# Nanobody design against a Methanocella acetyltransferase

The target is a GNAT-family acetyltransferase from Methanocella, possibly one domain of it: MTDDVPITITPERPDTPDSLALIAELSRYIAPLYPHDSEHGLTPEEMVREGVAFFIIRSNGIPAGCGGVRFQGTEYGEIMRMYIRPEYRGQGLGKIVLKHLEEYSWEHGVKSLRLKTGIYQPEALGLYERLGYRLIPPFGSYRAHPLNRYYEKIRP

Starting nanobody, numbered sequentially like the target: QVQLQESGGGLVQAGGSLRLSCAASGRTISTKSVGWFRQAPGKEREFVAAIFPLLDSTKYVDSVKGRFTISRDNSKNTVYLEMNSLKPEDTAVYYCGAAEEVLVNKLLPKDVDYWGQGTQVTVSS

All structures and binding effects here are computed predictions, not experimental measurements.

## Step 1: K59H

Checked K59H in silico; it looks like a major downgrade. The binder's Lys59, in CDR2, forms a salt bridge with target Asp4, while the histidine variant finds no reliable binding mode. Histidine is shorter and mostly neutral, so it probably cannot replace that pairing.

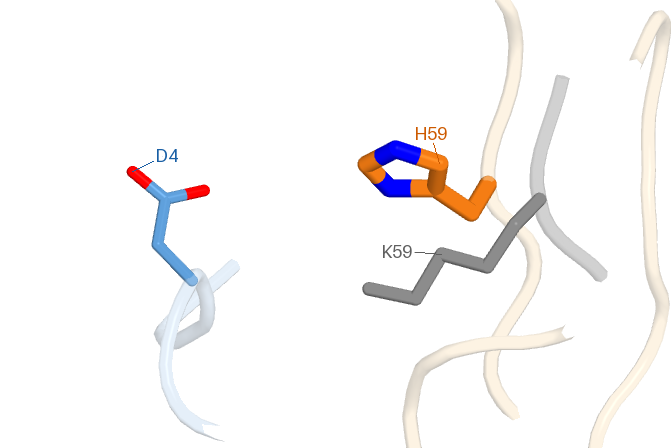
K59H near target Asp4, with the old side chain gray, the new one orange and target residues blue. The close-ups each come from a single predicted structure, whose polar contacts are dashed; a bond that most other predictions lack is treated as absent in the text.

## Step 2: V102L

The thing to know about V102L is that it greatly weakens the predicted interaction. In CDR3, Val102 hydrogen-bonds backbone to backbone with target Ile9, a strand residue, and rests against Ile9 and His100. With leucine, the complex becomes uncertain. Valine's compact, β-branched shape may suit this strand pairing better.

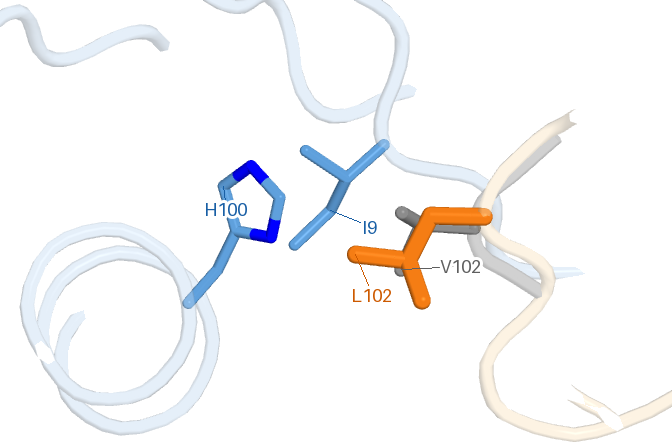
V102L with target Ile9 and His100.

## Step 3: N105P

With N105P on the binder, predicted affinity falls far below the working design's. Asn105 in CDR3 hydrogen-bonds to the backbone of target Val5 and Ile7 and lies against Ile7. The variant has no convincing placement, plausibly because proline cannot donate hydrogen bonds and constrains the loop.

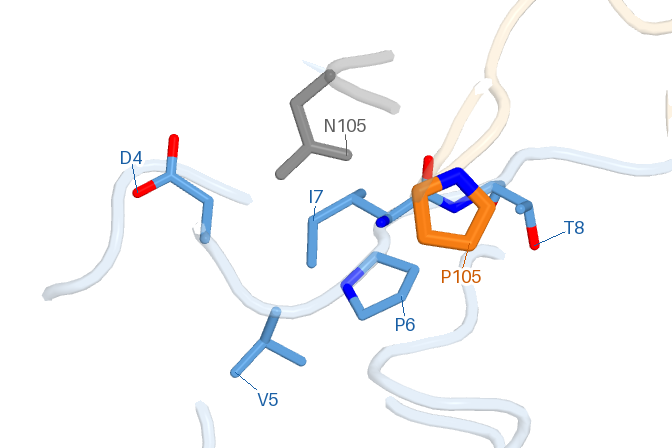
N105P overlaid on the earlier design's pose, with target Asp4 through Thr8.

## Step 4: L54F/L103F

As a variant of the working design, L54F/L103F is a much weaker predicted binder. Leu54 in CDR2 lies on the target helix at Lys99, His100 and Glu103, and Leu103 in CDR3 touches target Thr8. No dependable complex emerges. Either rigid ring could be too bulky, but their effects cannot be separated.

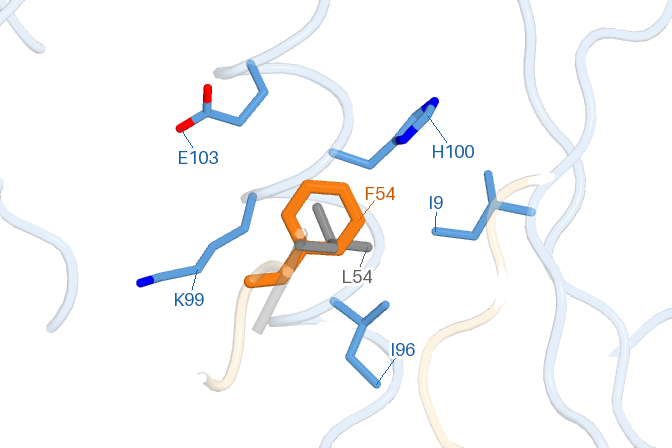
L54F with target Ile9, Ile96, Lys99, His100 and Glu103.

## Step 5: N105D

Consider N105D: predicted affinity is sharply lowered. Aspartate keeps asparagine's shape, yet the variant fails to dock convincingly. The likely reason is that a carboxylate cannot donate hydrogen bonds to the target backbone around Val5 and Ile7, and it adds negative charge near target Asp3 and Asp4.

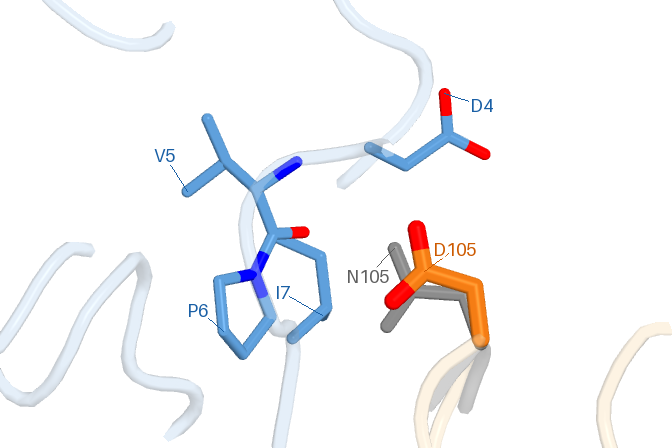
N105D overlaid on the earlier design's pose, with target Asp4 through Ile7.

## Step 6: E101P/V102L

Checked E101P/V102L in silico; it looks like a steep loss. Glu101 in CDR3 rests on target Thr8 and Thr10, beside the backbone pairing of Val102. The variant's placement is unresolved. V102L does this alone, so the step says little about proline.

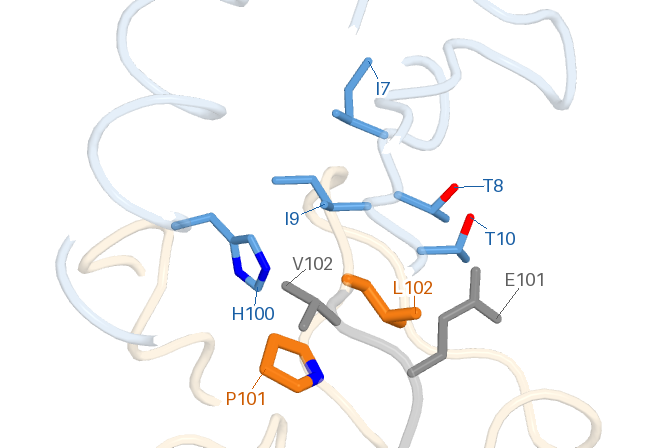
E101P/V102L overlaid on the earlier design's pose, with target Ile7 through Thr10 and His100.

## Step 7: V102S

V102S is expected to weaken the interaction severely. Small, polar serine offers little surface for target Ile9 and His100, and the binder has no well-defined position. Since larger leucine also fails, both size and branching probably matter here.

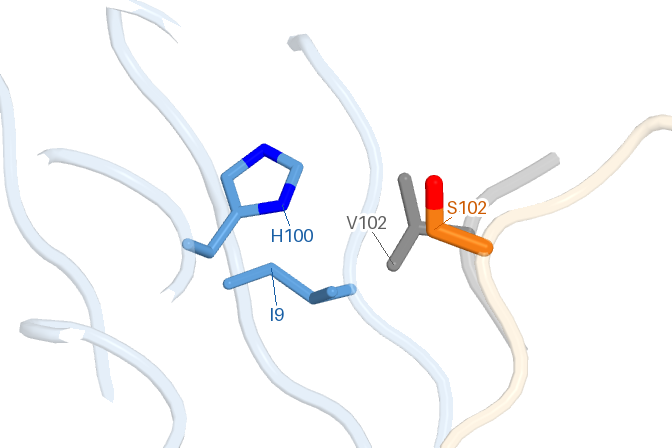
V102S with target Ile9 and His100.

## Step 8: N105W

With N105W, computed affinity drops steeply. A bulky indole replaces the amide that bonds to target Val5 and Ile7, and no trustworthy complex results. Together with proline and aspartate, this suggests a need for a small, neutral hydrogen-bonding group.

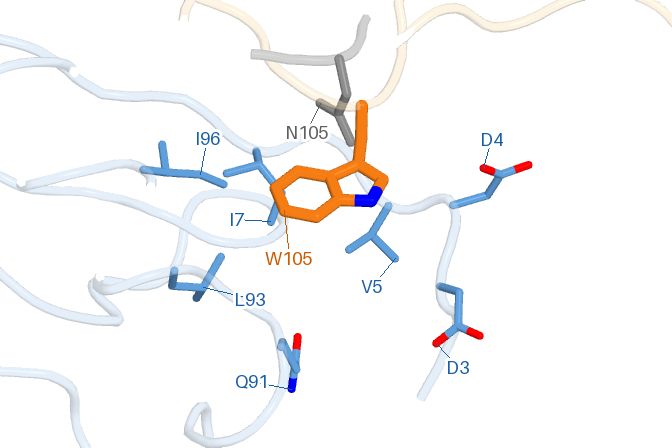
N105W with target Asp3, Asp4, Val5, Ile7 and Ile96.

## Step 9: E101K

As a variant of the working design, E101K is a stronger predicted binder and is carried forward. Lysine touches target Thr8 and Thr10 just as glutamate does, so the contacts do not explain the gain. The charge reversal may suit a target surface bearing several acidic residues.

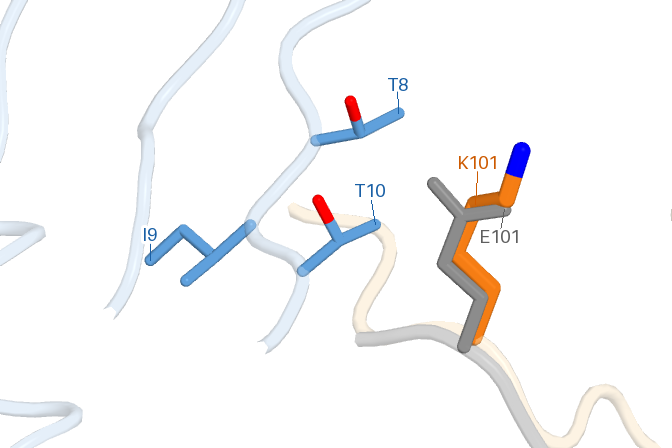
E101K with target Thr8, Ile9 and Thr10.

## Step 10: L103M/K106I

Consider L103M/K106I: predicted affinity is raised, and both changes join the working design. Met103 keeps leucine's contact with target Thr8. In CDR3, Lys106 touches target Pro6 and by now hydrogen-bonds to the Asp4 backbone; isoleucine gives up that bond and nestles against both residues. The binder's Val104 also gains contact with target Ile9. Closer nonpolar packing may help, though neither change can be credited alone.

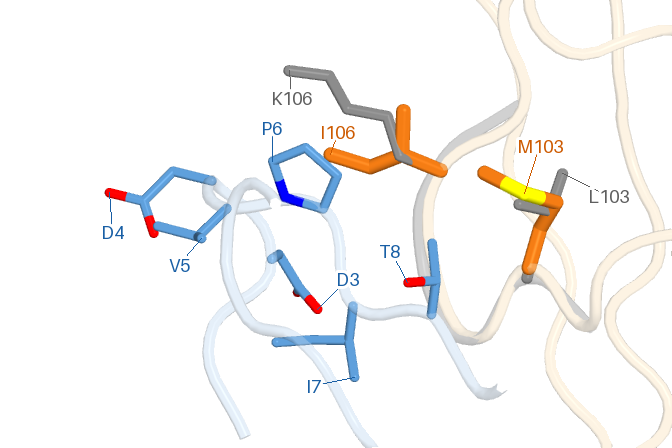
L103M/K106I with target Asp3 through Thr8.

## Step 11: K101L

Checked K101L in silico; it looks like a large setback. Leucine keeps contact with target Thr10 but loses Thr8, and Thr31 in the binder's CDR1 loses its hydrogen bond and packing with target Glu107. Both glutamate and lysine reach the two threonines, suggesting that a long, polar-tipped side chain fits best.

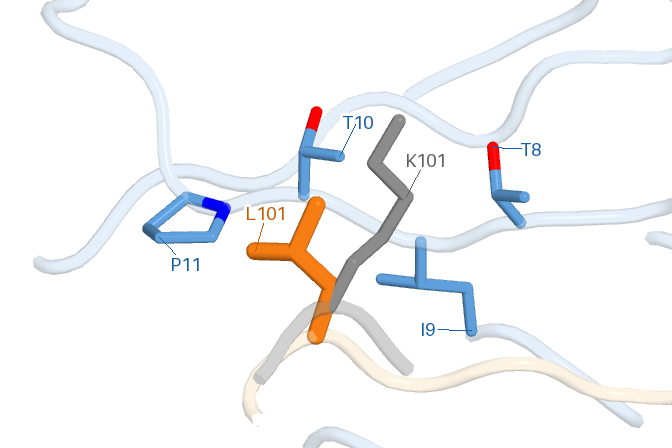
K101L with target Thr8 through Pro11.

## Step 12: L54R/V104Y

L54R/V104Y greatly weakens the modelled interaction. Arg54 forms a salt bridge with target Glu103 and still touches Lys99 and His100. Tyr104 keeps valine's backbone bond to target Ile7 and its contacts with Ile7 and Ile96, but loses Ile9.

The binder shifts: the backbone bond to target Ile9 passes from Val102 to Lys101, and Thr31 trades target Glu107 for Glu103. The new salt bridge apparently cannot offset this rearrangement.

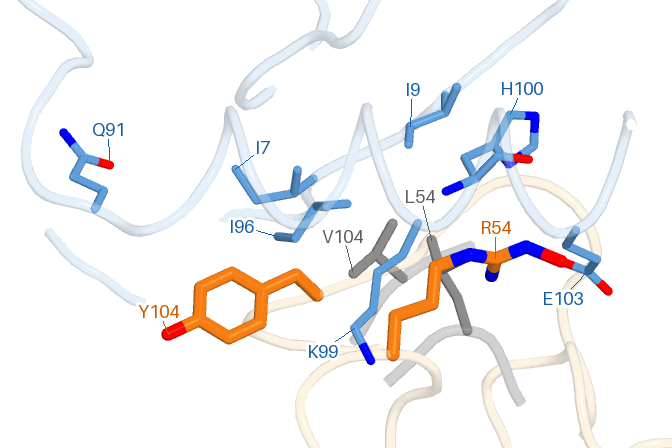
L54R/V104Y with target Ile7, Ile9, Ile96, Lys99, His100 and Glu103.

## Step 13: V104Y

With V104Y alone, predicted affinity again falls far below the working design's. Position 104 loses target Ile9, the backbone bond to Ile9 moves to Lys101, and Thr31 leaves target Glu107. Tyrosine is therefore enough to disturb the strand pairing, probably because it is too large for the space among target Ile7, Ile9 and Ile96.

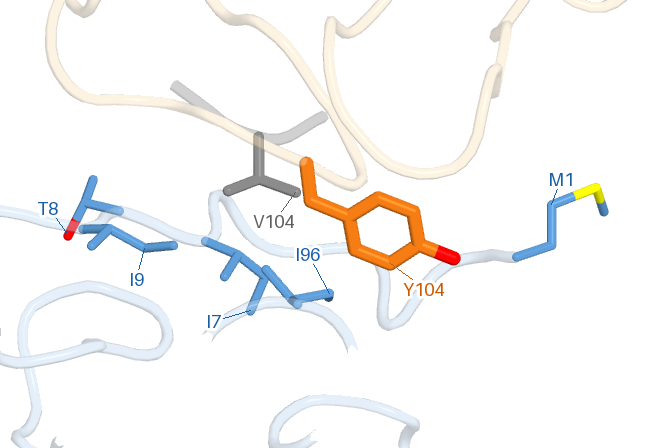
V104Y with target Ile7, Thr8, Ile9 and Ile96.

## Step 14: P53M/I106L

As a variant of the working design, P53M/I106L is a weaker predicted binder. Pro53 in CDR2 only grazes target Glu103, and methionine makes no lasting contact. Leu106 holds target Pro6 but loses Asp4, while Thr31 again leaves target Glu107. Lost proline rigidity or altered branching at 106 could be responsible.

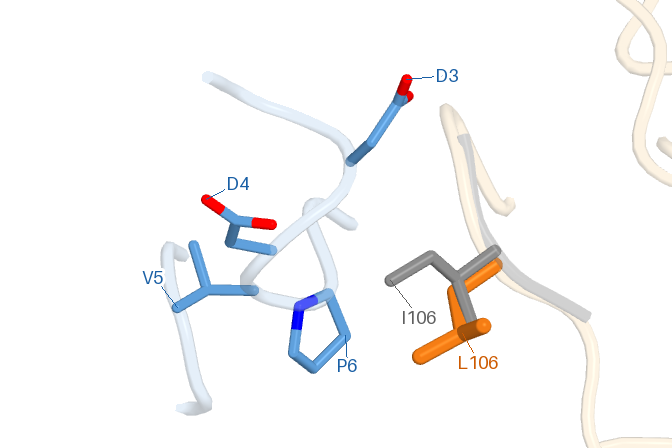
I106L with target Asp3 through Pro6.

## Step 15: L55E/K59Y

Consider L55E/K59Y: expected affinity is greatly lowered, with no credible docking. Leu55 in CDR2 covers target Ile96, whereas Lys59 no longer has a persistent target contact. That makes a charge against nonpolar Ile96 the likelier cause, although neither change is tested alone.

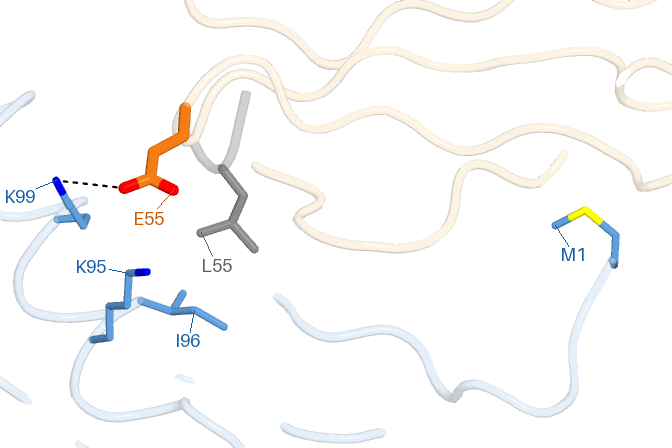
L55E with target Lys95, Ile96 and Lys99.

## Step 16: T31Y

Checked T31Y in silico; it looks like an upgrade and enters the working design. Threonine touches and hydrogen-bonds to target Glu107. Tyrosine loses that bond but spreads across His100, Glu103 and Glu107. The binder's Leu54 also gains a backbone hydrogen bond to target Lys99, and Val104 reaches target Thr8. The helix face seems to have room for a broad ring.

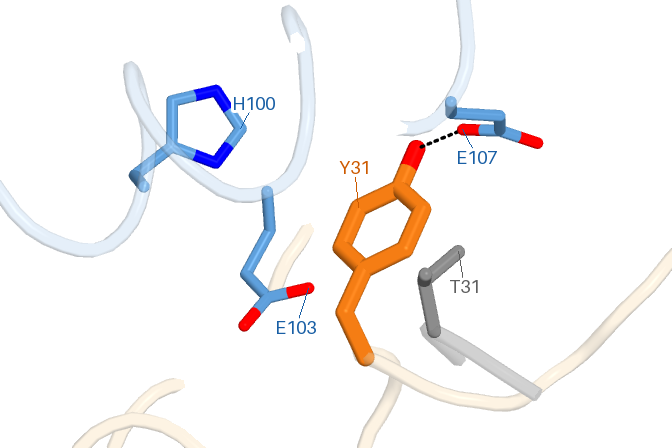
T31Y with target His100, Glu103 and Glu107.

## Step 17: L54Y/V104F

L54Y/V104F weakens the predicted interaction. Tyr54 adds contact with target Glu103 and a hydrogen bond to His100, but loses leucine's backbone bond to Lys99. Phe104 keeps the three target isoleucines but loses Thr8. Elsewhere, Met103 leaves target Thr8, Asn105 loses its bond to target Ile7, and Leu55 slides from target Ile96 to Lys95 and Lys99. The rings may pry neighbouring contacts apart, though their individual shares are unknown.

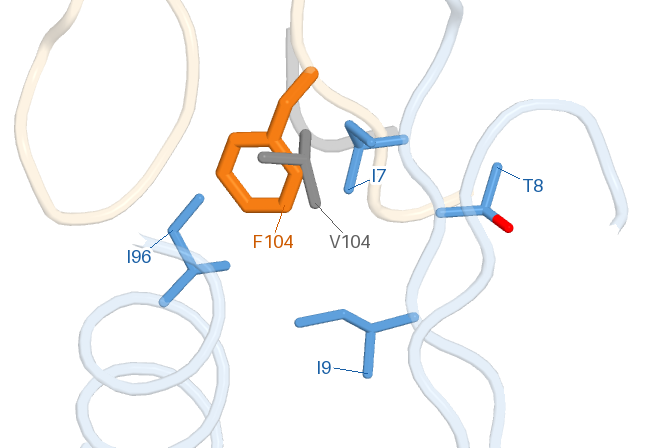
V104F with target Ile7, Thr8, Ile9 and Ile96.

## Step 18: Y31G/V102A

With Y31G/V102A, computed affinity plunges and the complex is left undefined. Glycine removes the ring covering target His100, Glu103 and Glu107, while alanine trims the side chain against target Ile9. Either loss could matter, as the helix and strand contacts are both reduced at once.

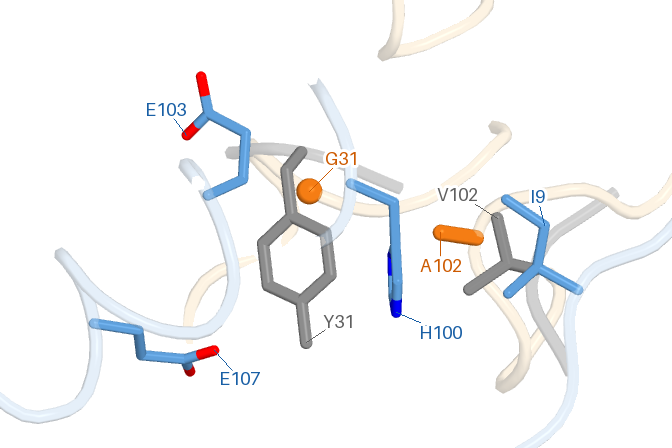
Y31G/V102A overlaid on the earlier design's pose, with target Ile9, His100, Glu103 and Glu107.

## The resulting design

The best design, from step 16, carries T31Y/E101K/L103M/K106I. It is predicted to bind far better than the start, with a confidently modelled interface.

Final sequence: QVQLQESGGGLVQAGGSLRLSCAASGRTISYKSVGWFRQAPGKEREFVAAIFPLLDSTKYVDSVKGRFTISRDNSKNTVYLEMNSLKPEDTAVYYCGAAEKVMVNILLPKDVDYWGQGTQVTVSS

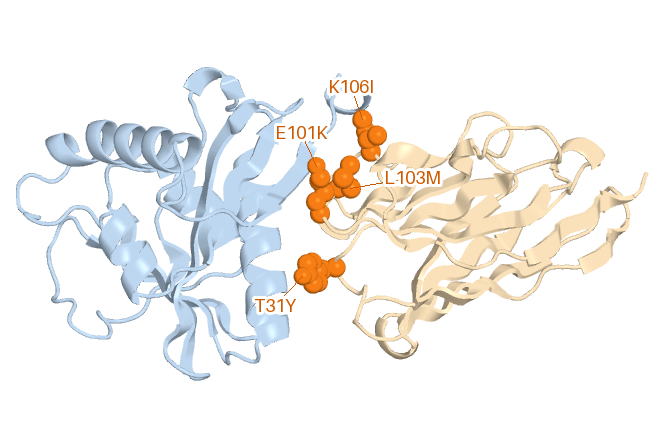
The final complex, with the target pale blue, the binder pale orange and side chains that differ from the start as orange spheres.

## What this target wants

The predictions favor a CDR3 paired with the target's Ile7–Thr10 strand. Binder positions 102 and 104 make the backbone bonds and prefer compact valines, while Asn105 supplies a neutral amide for the target backbone at Val5 and Ile7. Long, positive Lys101 suits target Thr8 and Thr10. Met103 on target Thr8 and Ile106 on target Asp4 and Pro6 are favored as a pair.

On the target helix, the predictions favor an aromatic Tyr31 across His100, Glu103 and Glu107, with leucines at binder positions 54 and 55 covering Lys99, His100 and Ile96. The binder's Thr28 also touches target Glu107, and its Asp56 forms a salt bridge with target Lys99, though neither was varied.

The predictions argue against replacing Val102 or Asn105, leucine at 101 and rings at 104. Evidence against bulk at 54 and charge at 55 comes only from combined changes. An added hydrogen bond or salt bridge appears to be a poor trade when the strand pairing is disturbed.